# Designing a minibinder against a Flavobacteriaceae DUF386 protein

The target is a DUF386 domain-containing protein from Flavobacteriaceae.

Target sequence: MVLDTLKNCDTYSKLHHRMEAAFQFLQKEDLQQIDEGTYEIDGKDCFAIVMAYTTKPKESGFSEAHYKYIDIHYTISGSEKVGVATLEKQQPTEVNKEKDYAFYNCKTQDFILPEGSFMVLFPQDIHQTGIQIEGPKSLKKVVVKVNVQ

Starting binder: QYTFKSLEDLAKFLSEVAEERFEEKGLKVPPFVQQRSPDFVIFSLAVRRPDGSVTAFPYELDAKPNEITEEDVEEVVEAFEEELEEVEEEEEQ

The predicted pose of the binder on its target:
């Protein structure tokens, strides 16, 4: 798991051969005005999902991991907590490899992901997004999906 | 009939249904809706037990946010009401 501000993204550009393209998408000057939706960066191998939602109590959400994609979560506006745990012996409650998820009921440690920061989540990073800090608040974010291959 | 233009509108509707039902019973467990892929959305339905414990239940719909049907919403509402009924039964003991 990586947590840093976008200005430092070059430190991580060699984690995968598509990381530079992913960070270039996040550096677009009009990103603040980008509409919700899905955006292709390199076909199905790299794409972005822009979304907006209101944060909720940790207890009302769920934890997950992905098999086929690395996630880059970037906060455009607002703030959320992201709960993270390294996958070791935890048993998933549900698995769907074709839709690229496994769900988990396990303990996580919370990290604040504020405006202008990103988090990189690899397949071993169990995570829960959308956790409120001080009650419900709106946020807008991007999730860039980078095929692990 | 339900017609939703966005995921946020659907989440707001489900939150209002949950608040209305639980406000009367004194429990508040707001549903959570996020898009996880171009082709499907995930809901989280959560139930607070009388002992203070919470169980969150992820619930998948194979639909884009602007293609949610009345049947899809009914499916989610029925699942949520079922969880609510279990909590209510435990409280009445």
């Amino acid at each position: 798991m990586v947590l840093d501000t976008l200005k430092n993204c070059d430190t991580y550009s060699k984690l995968h051969h598509r990381m530079e393209a992913a960070f270039q998408f996040l550096q677009k000057e009009d990103l603040q005005q980008i509409d919700e939706g899905t955006y292709e960066i390199d076909g199905k191998d790299c794409f972005a999902i822009v979304m907006a939602y209101t944060t909720k109590p940790k207890e009302s959400g769920f934890s997950e991991a992905h098999y086929k994609y690395i996630d880059i979560h970037y906060t455009i506006s607002g703030s959320e907590k992201v709960g993270v745990a390294t996958l070791e012996k935890q048993q998933p409650t549900e698995v769907n490899k074709e839709k690229d998820y496994a769900f988990y009921n396990c303990k996580t440690q919370d990290f604040i992901l504020p405006e202008g920061s990103f988090m990189v989540l690899f397949p071993q990073d169990i995570h829960q997004t959308g956790i409120q800090i001080e009650g419900p608040k709106s946020l807008k974010k991007v999730v860039v999906k980078v095929n692990v291959q | 009939q339900y017609t939703f233009k966005s995921l946020e509108d659907l989440a707001k509707f489900l939150s209002e249904v949950a608040e209305e039902r639980f406000e009367e019973k004194g429990l508040k467990v707001p549903p959570f809706v996020q898009q996880r892929s171009p082709d499907f959305v995930i809901f989280s339905l959560a139930v607070r037990r009388p002992d203070g414990s919470v169980t969150a239940f992820p619930y998948e719909l194979d639909a884009k946010p602007n293609e949610i049907t009345e049947e899809d919403v009914e499916e989610v509402v029925e699942a949520f009401e079922e969880e609510l009924e279990e909590v209510e039964e435990e409280e009445e003991q």

All structures and binding outcomes here are computed predictions, with no affinity measurements behind them.

## Strands 1 and 2 of the binder

In the S37→F + R48→K variant, predicted recognition of the target is poorer than in the starting design, our first incumbent. Binder S37, on strand 1, only grazes target I49, while R48, on strand 2, forms a salt bridge with target E59. The variant cannot be placed reliably. Phenylalanine adds bulk and lysine shortens the reach of the positive charge, but either could be responsible.

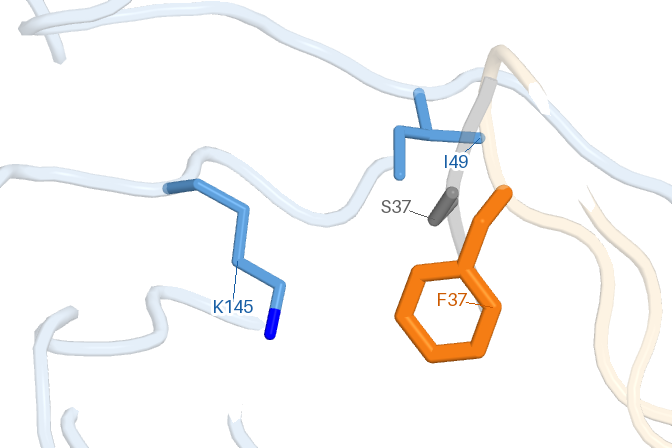
Binder S37→F near target I49 and K145, with the old side chain gray, the new one orange and target residues blue. The close-ups each come from a single predicted structure, whose polar contacts are dashed; some don't hold up in repeat predictions, and the text doesn't count them.

Relative to the incumbent, V33→T is predicted to bind worse. Binder V33, on strand 1, just brushes target Y53, and the threonine version has no dependable pose. That faint contact explains little, though a hydroxyl in place of a methyl may be unwelcome in greasy surroundings.

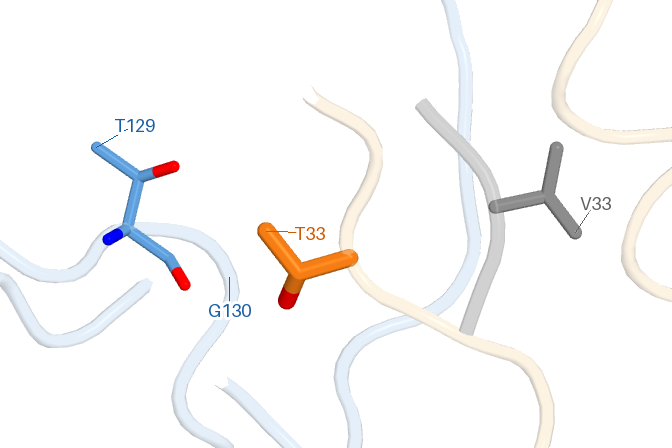
V33→T near target T129 and G130, with the variant overlaid on the incumbent's pose.

The computed verdict on F40→M + S44→H is reduced binding. On strand 2, binder F40 lies against target K99 and Y101, while S44 touches F62 and hydrogen-bonds to the backbone of S60. The variant's placement is uncertain. Histidine may be too large to stand in for serine, but the two mutations cannot be separated.

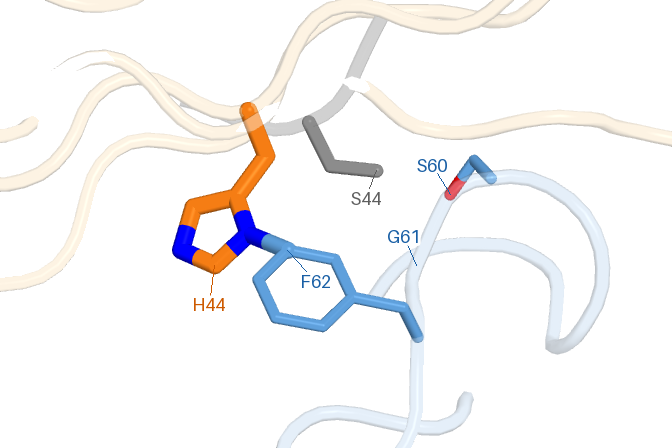
S44→H beside target S60, G61 and F62.

## Around target K99 and Y101

In the E60→N variant, predicted recognition is intact, and the incumbent stays. Binder E60, on strand 3, makes a salt bridge with target K99 and a hydrogen bond to Y101, but sits near the like charge of E94. Asparagine hydrogen-bonds to both K99 and Y101, giving up the attraction and the repulsion together, so the two changes plausibly cancel.

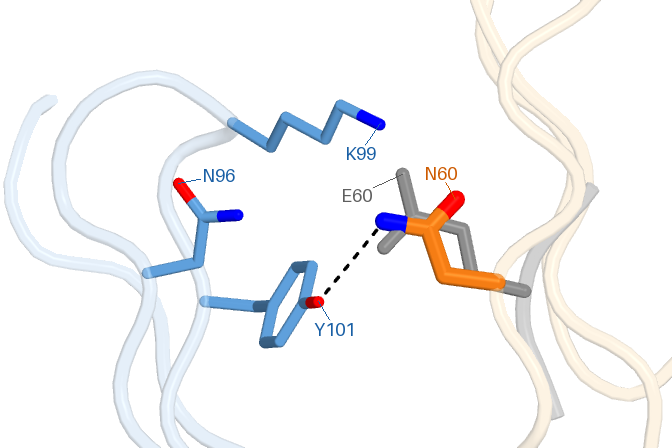
E60→N among target N96, K99 and Y101.

Relative to the incumbent, F40→L is predicted to bind better, and it is carried forward. Leucine keeps the contact with target K99 and drops the one with Y101. Elsewhere, binder L7 meets target M51 and binder P30 meets P57, while binder A46 leaves S60. The smaller hydrophobe may let the whole binder settle differently, and it can still cover the hydrocarbon stem of the lysine.

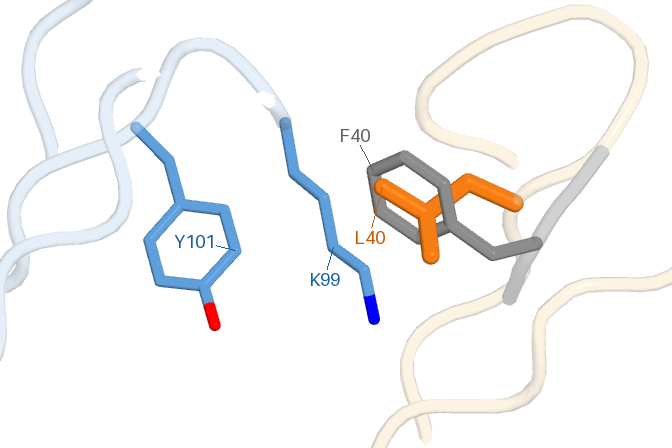
F40→L next to target K99 and Y101.

## Helix 1 of the binder

The computed verdict on E8→I is essentially unchanged binding, so E8 stays. The binder's glutamate hydrogen-bonds to target T54, whereas isoleucine rests against A52 and Y53. A polar contact seems to be traded for a nonpolar one of similar value.

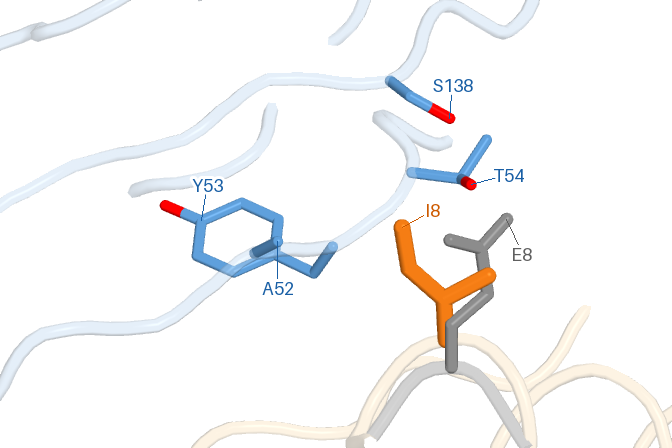
E8→I near target A52, Y53, T54 and S138.

In the L7→E variant, predicted recognition is much poorer. Binder L7 sits against target M51, and with glutamate there the complex has no trustworthy arrangement. A carboxylate is costly to strip of water, and a methionine neighbour would offer little in return.

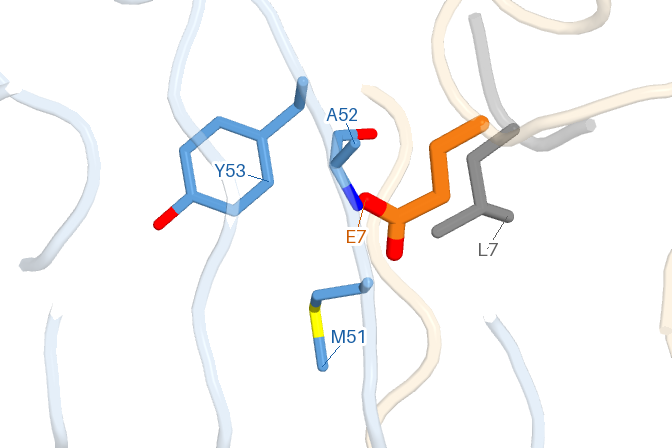
L7→E near target M51, A52 and Y53, with the variant overlaid on the incumbent's pose.

Relative to the incumbent, S15→E is expected to bind better, and it takes over. Binder S15 has no consistent partner on the target, while the longer glutamate just reaches K56, which loses its contact with binder P30. The new contact is faint, but attraction between opposite charges is a reasonable explanation.

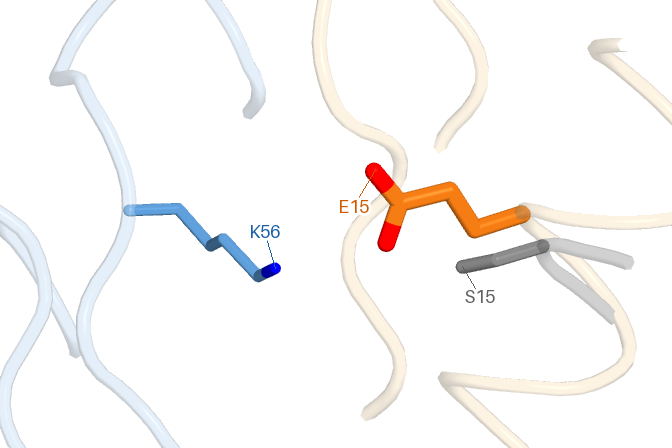
S15→E and target K56.

## Strand 1 and other binder contacts

The computed verdict on S37→M + A56→T is improved binding, and both mutations are carried forward. Where binder S37 skims target I49, methionine lies against F47 and Y69, and nearby binder Q35 picks up M51. On strand 3, T56 touches target G61 just as alanine does. A flexible hydrophobe suits aromatic rings and might fit where the earlier rigid phenylalanine would not, but neither mutation is tested alone, so the credit stays with the pair.

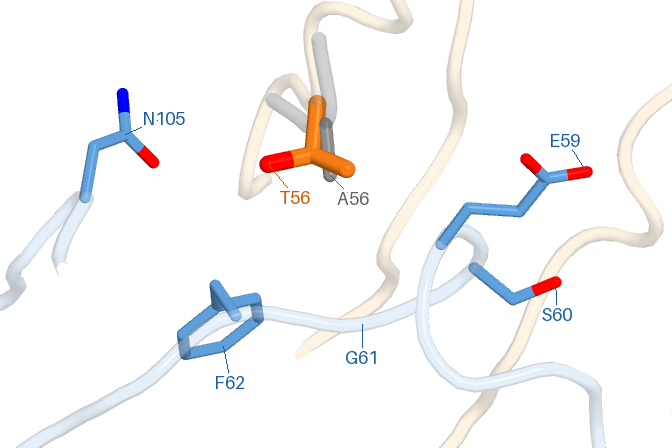
A56→T beside target E59, S60, G61, F62 and N105.

In the F32→L variant, predicted recognition is far poorer. Binder F32, on strand 1, nestles among target Y53, K56 and G130. Leucine holds no lasting contact with the target, and the hydrogen bond from binder Q34 to target T129 disappears too. This site appears to need the reach and flat face of the ring, even though the same swap is predicted to help at position 40.

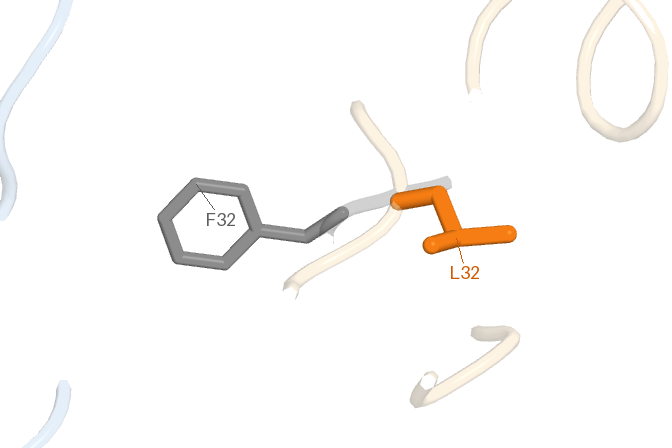
F32→L with the incumbent overlaid on the variant's pose, and no target residue close enough to draw.

Relative to the incumbent, L7→M + Q35→M is expected to bind worse. Binder L7 now lightly touches target E36, M51, A52 and Y53, and methionine keeps only E36 and A52. Binder Q35 contacts target I49 and M51, and its replacement keeps only I49. Both positions thus let go of M51, and the bond from binder Q34 to T129 is also lost. The thinner interface could explain the result, though blame cannot be assigned to one mutation.

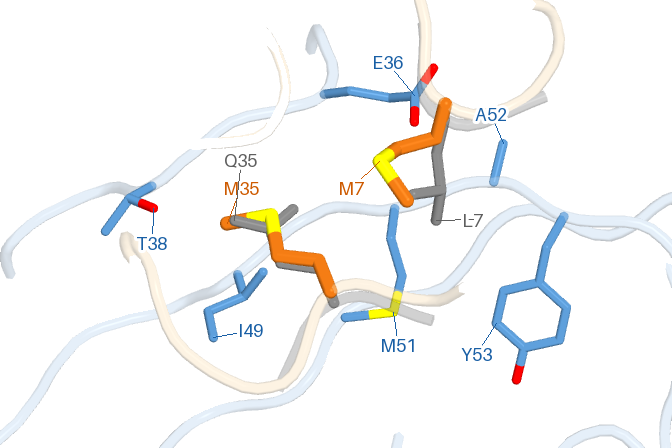
L7→M + Q35→M near target E36, T38, I49, M51, A52 and Y53.

The computed verdict on L7→E, this time in the current incumbent, is greatly reduced binding. Leucine's light contacts give way to a carboxylate close to target E36. Binder Q35 also loses target M51, and binder P30 loses P57. Like-charge repulsion probably adds to the cost of putting an acid on a largely nonpolar patch, which agrees with the earlier result at this position.

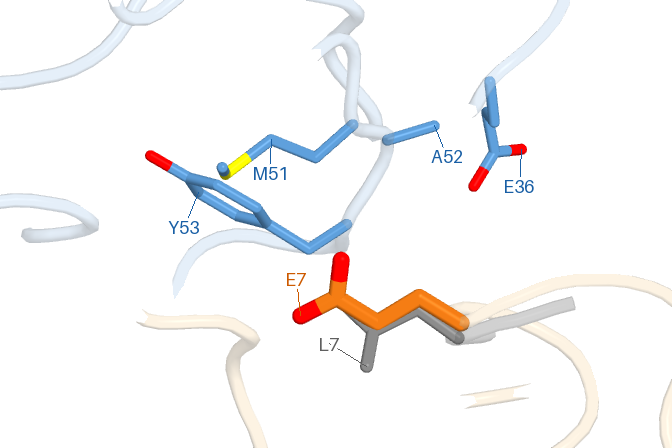
L7→E near target E36, M51, A52 and Y53.

## The face toward target E59 to F62

In the V29→A variant, predicted recognition is poorer. Binder V29, in a loop, contacts target E59 and S60, and so does alanine. However, the salt bridge from binder R48 to E59 is lost, while binder E8 gains a hydrogen bond to target S138. Valine's extra bulk may help hold this region in position for the bridge.

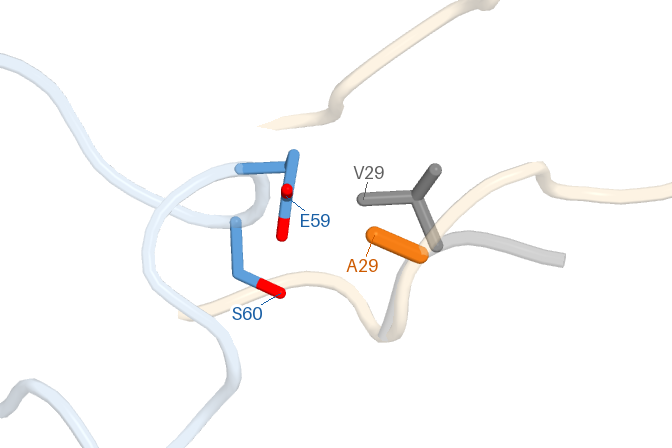
V29→A against target E59 and S60.

Relative to the incumbent, I42→A is predicted to bind far worse. Binder I42, on strand 2, leans on the ring of target F62, and the alanine version finds no convincing pose. Trimming the side chain likely leaves a hollow in a key hydrophobic contact, and alanine is also a weaker strand former.

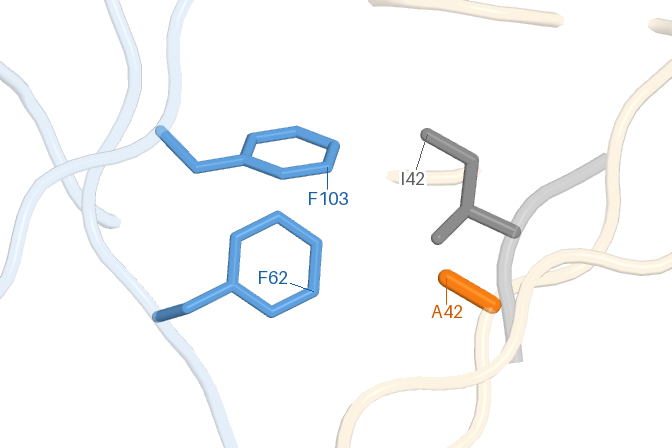
I42→A near target F62 and F103, with the variant overlaid on the incumbent's pose.

The computed verdict on L45→V is sharply reduced binding. Neither residue at this strand 2 position keeps a contact with the target, and the only new interaction is a hydrogen bond from binder T56 to the backbone of target G61. The contacts do not explain the drop. L45 may instead support the binder's own fold.

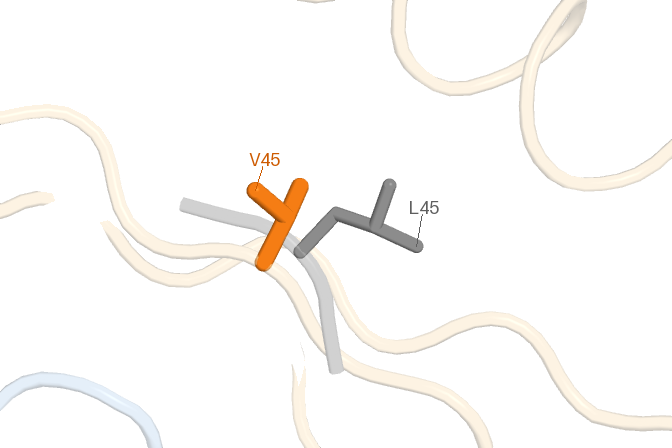
L45→V, with no target residue close enough to draw.

In the S44→T + R48→Y variant, predicted recognition is poorer. Threonine still touches target F62 but lacks binder S44's hydrogen bond to the S60 backbone. Tyrosine trades binder R48's salt bridge for packing against E59 and S60 and a hydrogen bond to the G61 backbone. The binder shifts: its V29 leaves E59, its P30 loses both P57 and a backbone hydrogen bond to S60, and its E8 approaches the like charge of target E36. New contacts, including a hydrogen bond from binder Q34 to target E64, apparently do not compensate, and either mutation could be driving the shift.

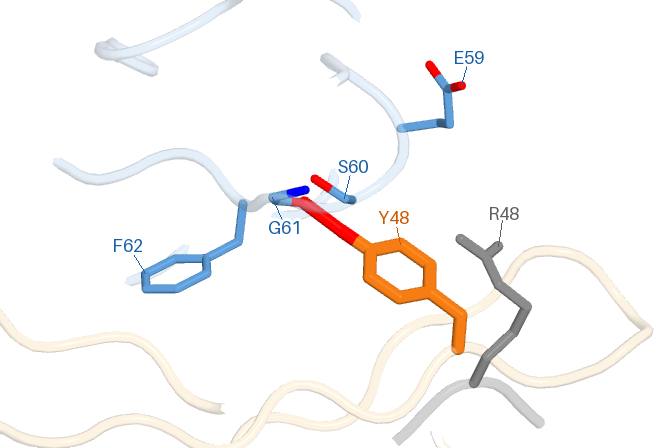
R48→Y near target E59, S60, G61 and F62, with the incumbent overlaid on the variant's pose.

## What the target asks of a binder

The best design carries S15→E + S37→M + F40→L + A56→T. It is predicted to bind far better than the start, and its interface is modelled with confidence.

Final binder: QYTFKSLEDLAKFLEEVAEERFEEKGLKVPPFVQQRMPDLVIFSLAVRRPDGSVTTFPYELDAKPNEITEEDVEEVVEAFEEELEEVEEEEEQ

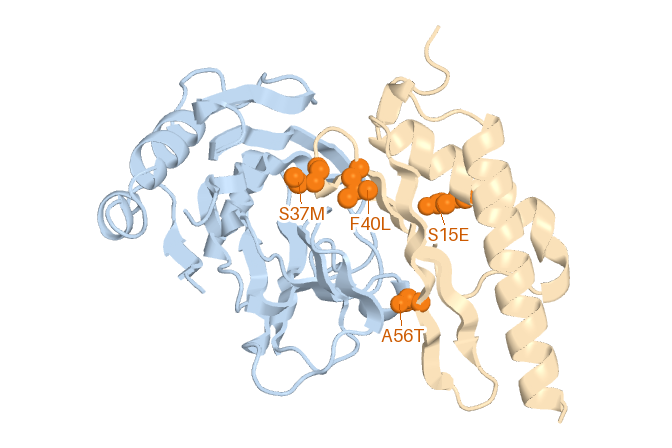
The final complex, with the target pale blue, the binder pale orange and side chains that differ from the start as orange spheres.

The predictions favor hydrophobic side chains matched to each site: an aromatic ring at binder 32 among target Y53, K56 and G130, isoleucine at 42 against F62, and leucine at 40 beside K99. They also favor leucine at 7 near target M51, valine at 29 and 33, and leucine at 45 despite its lack of target contacts. Methionine at 37, against target F47 and Y69, is favored together with threonine at 56.

Among polar positions, the models favor an acid at binder 15, which forms a salt bridge with target K56 in the final design. They support keeping R48 opposite E59, S44 at the S60 backbone and Q35 by M51, although these are only changed within pairs. Binder Q34 with target T129, R36 with E64 and D62 with K99 are further modelled pairings, never mutated directly. Positions 8 and 60 look more forgiving, accepting isoleucine and asparagine respectively.

Above all, the predictions argue against an acid at binder 7 and against shrinking F32, I42 or L45.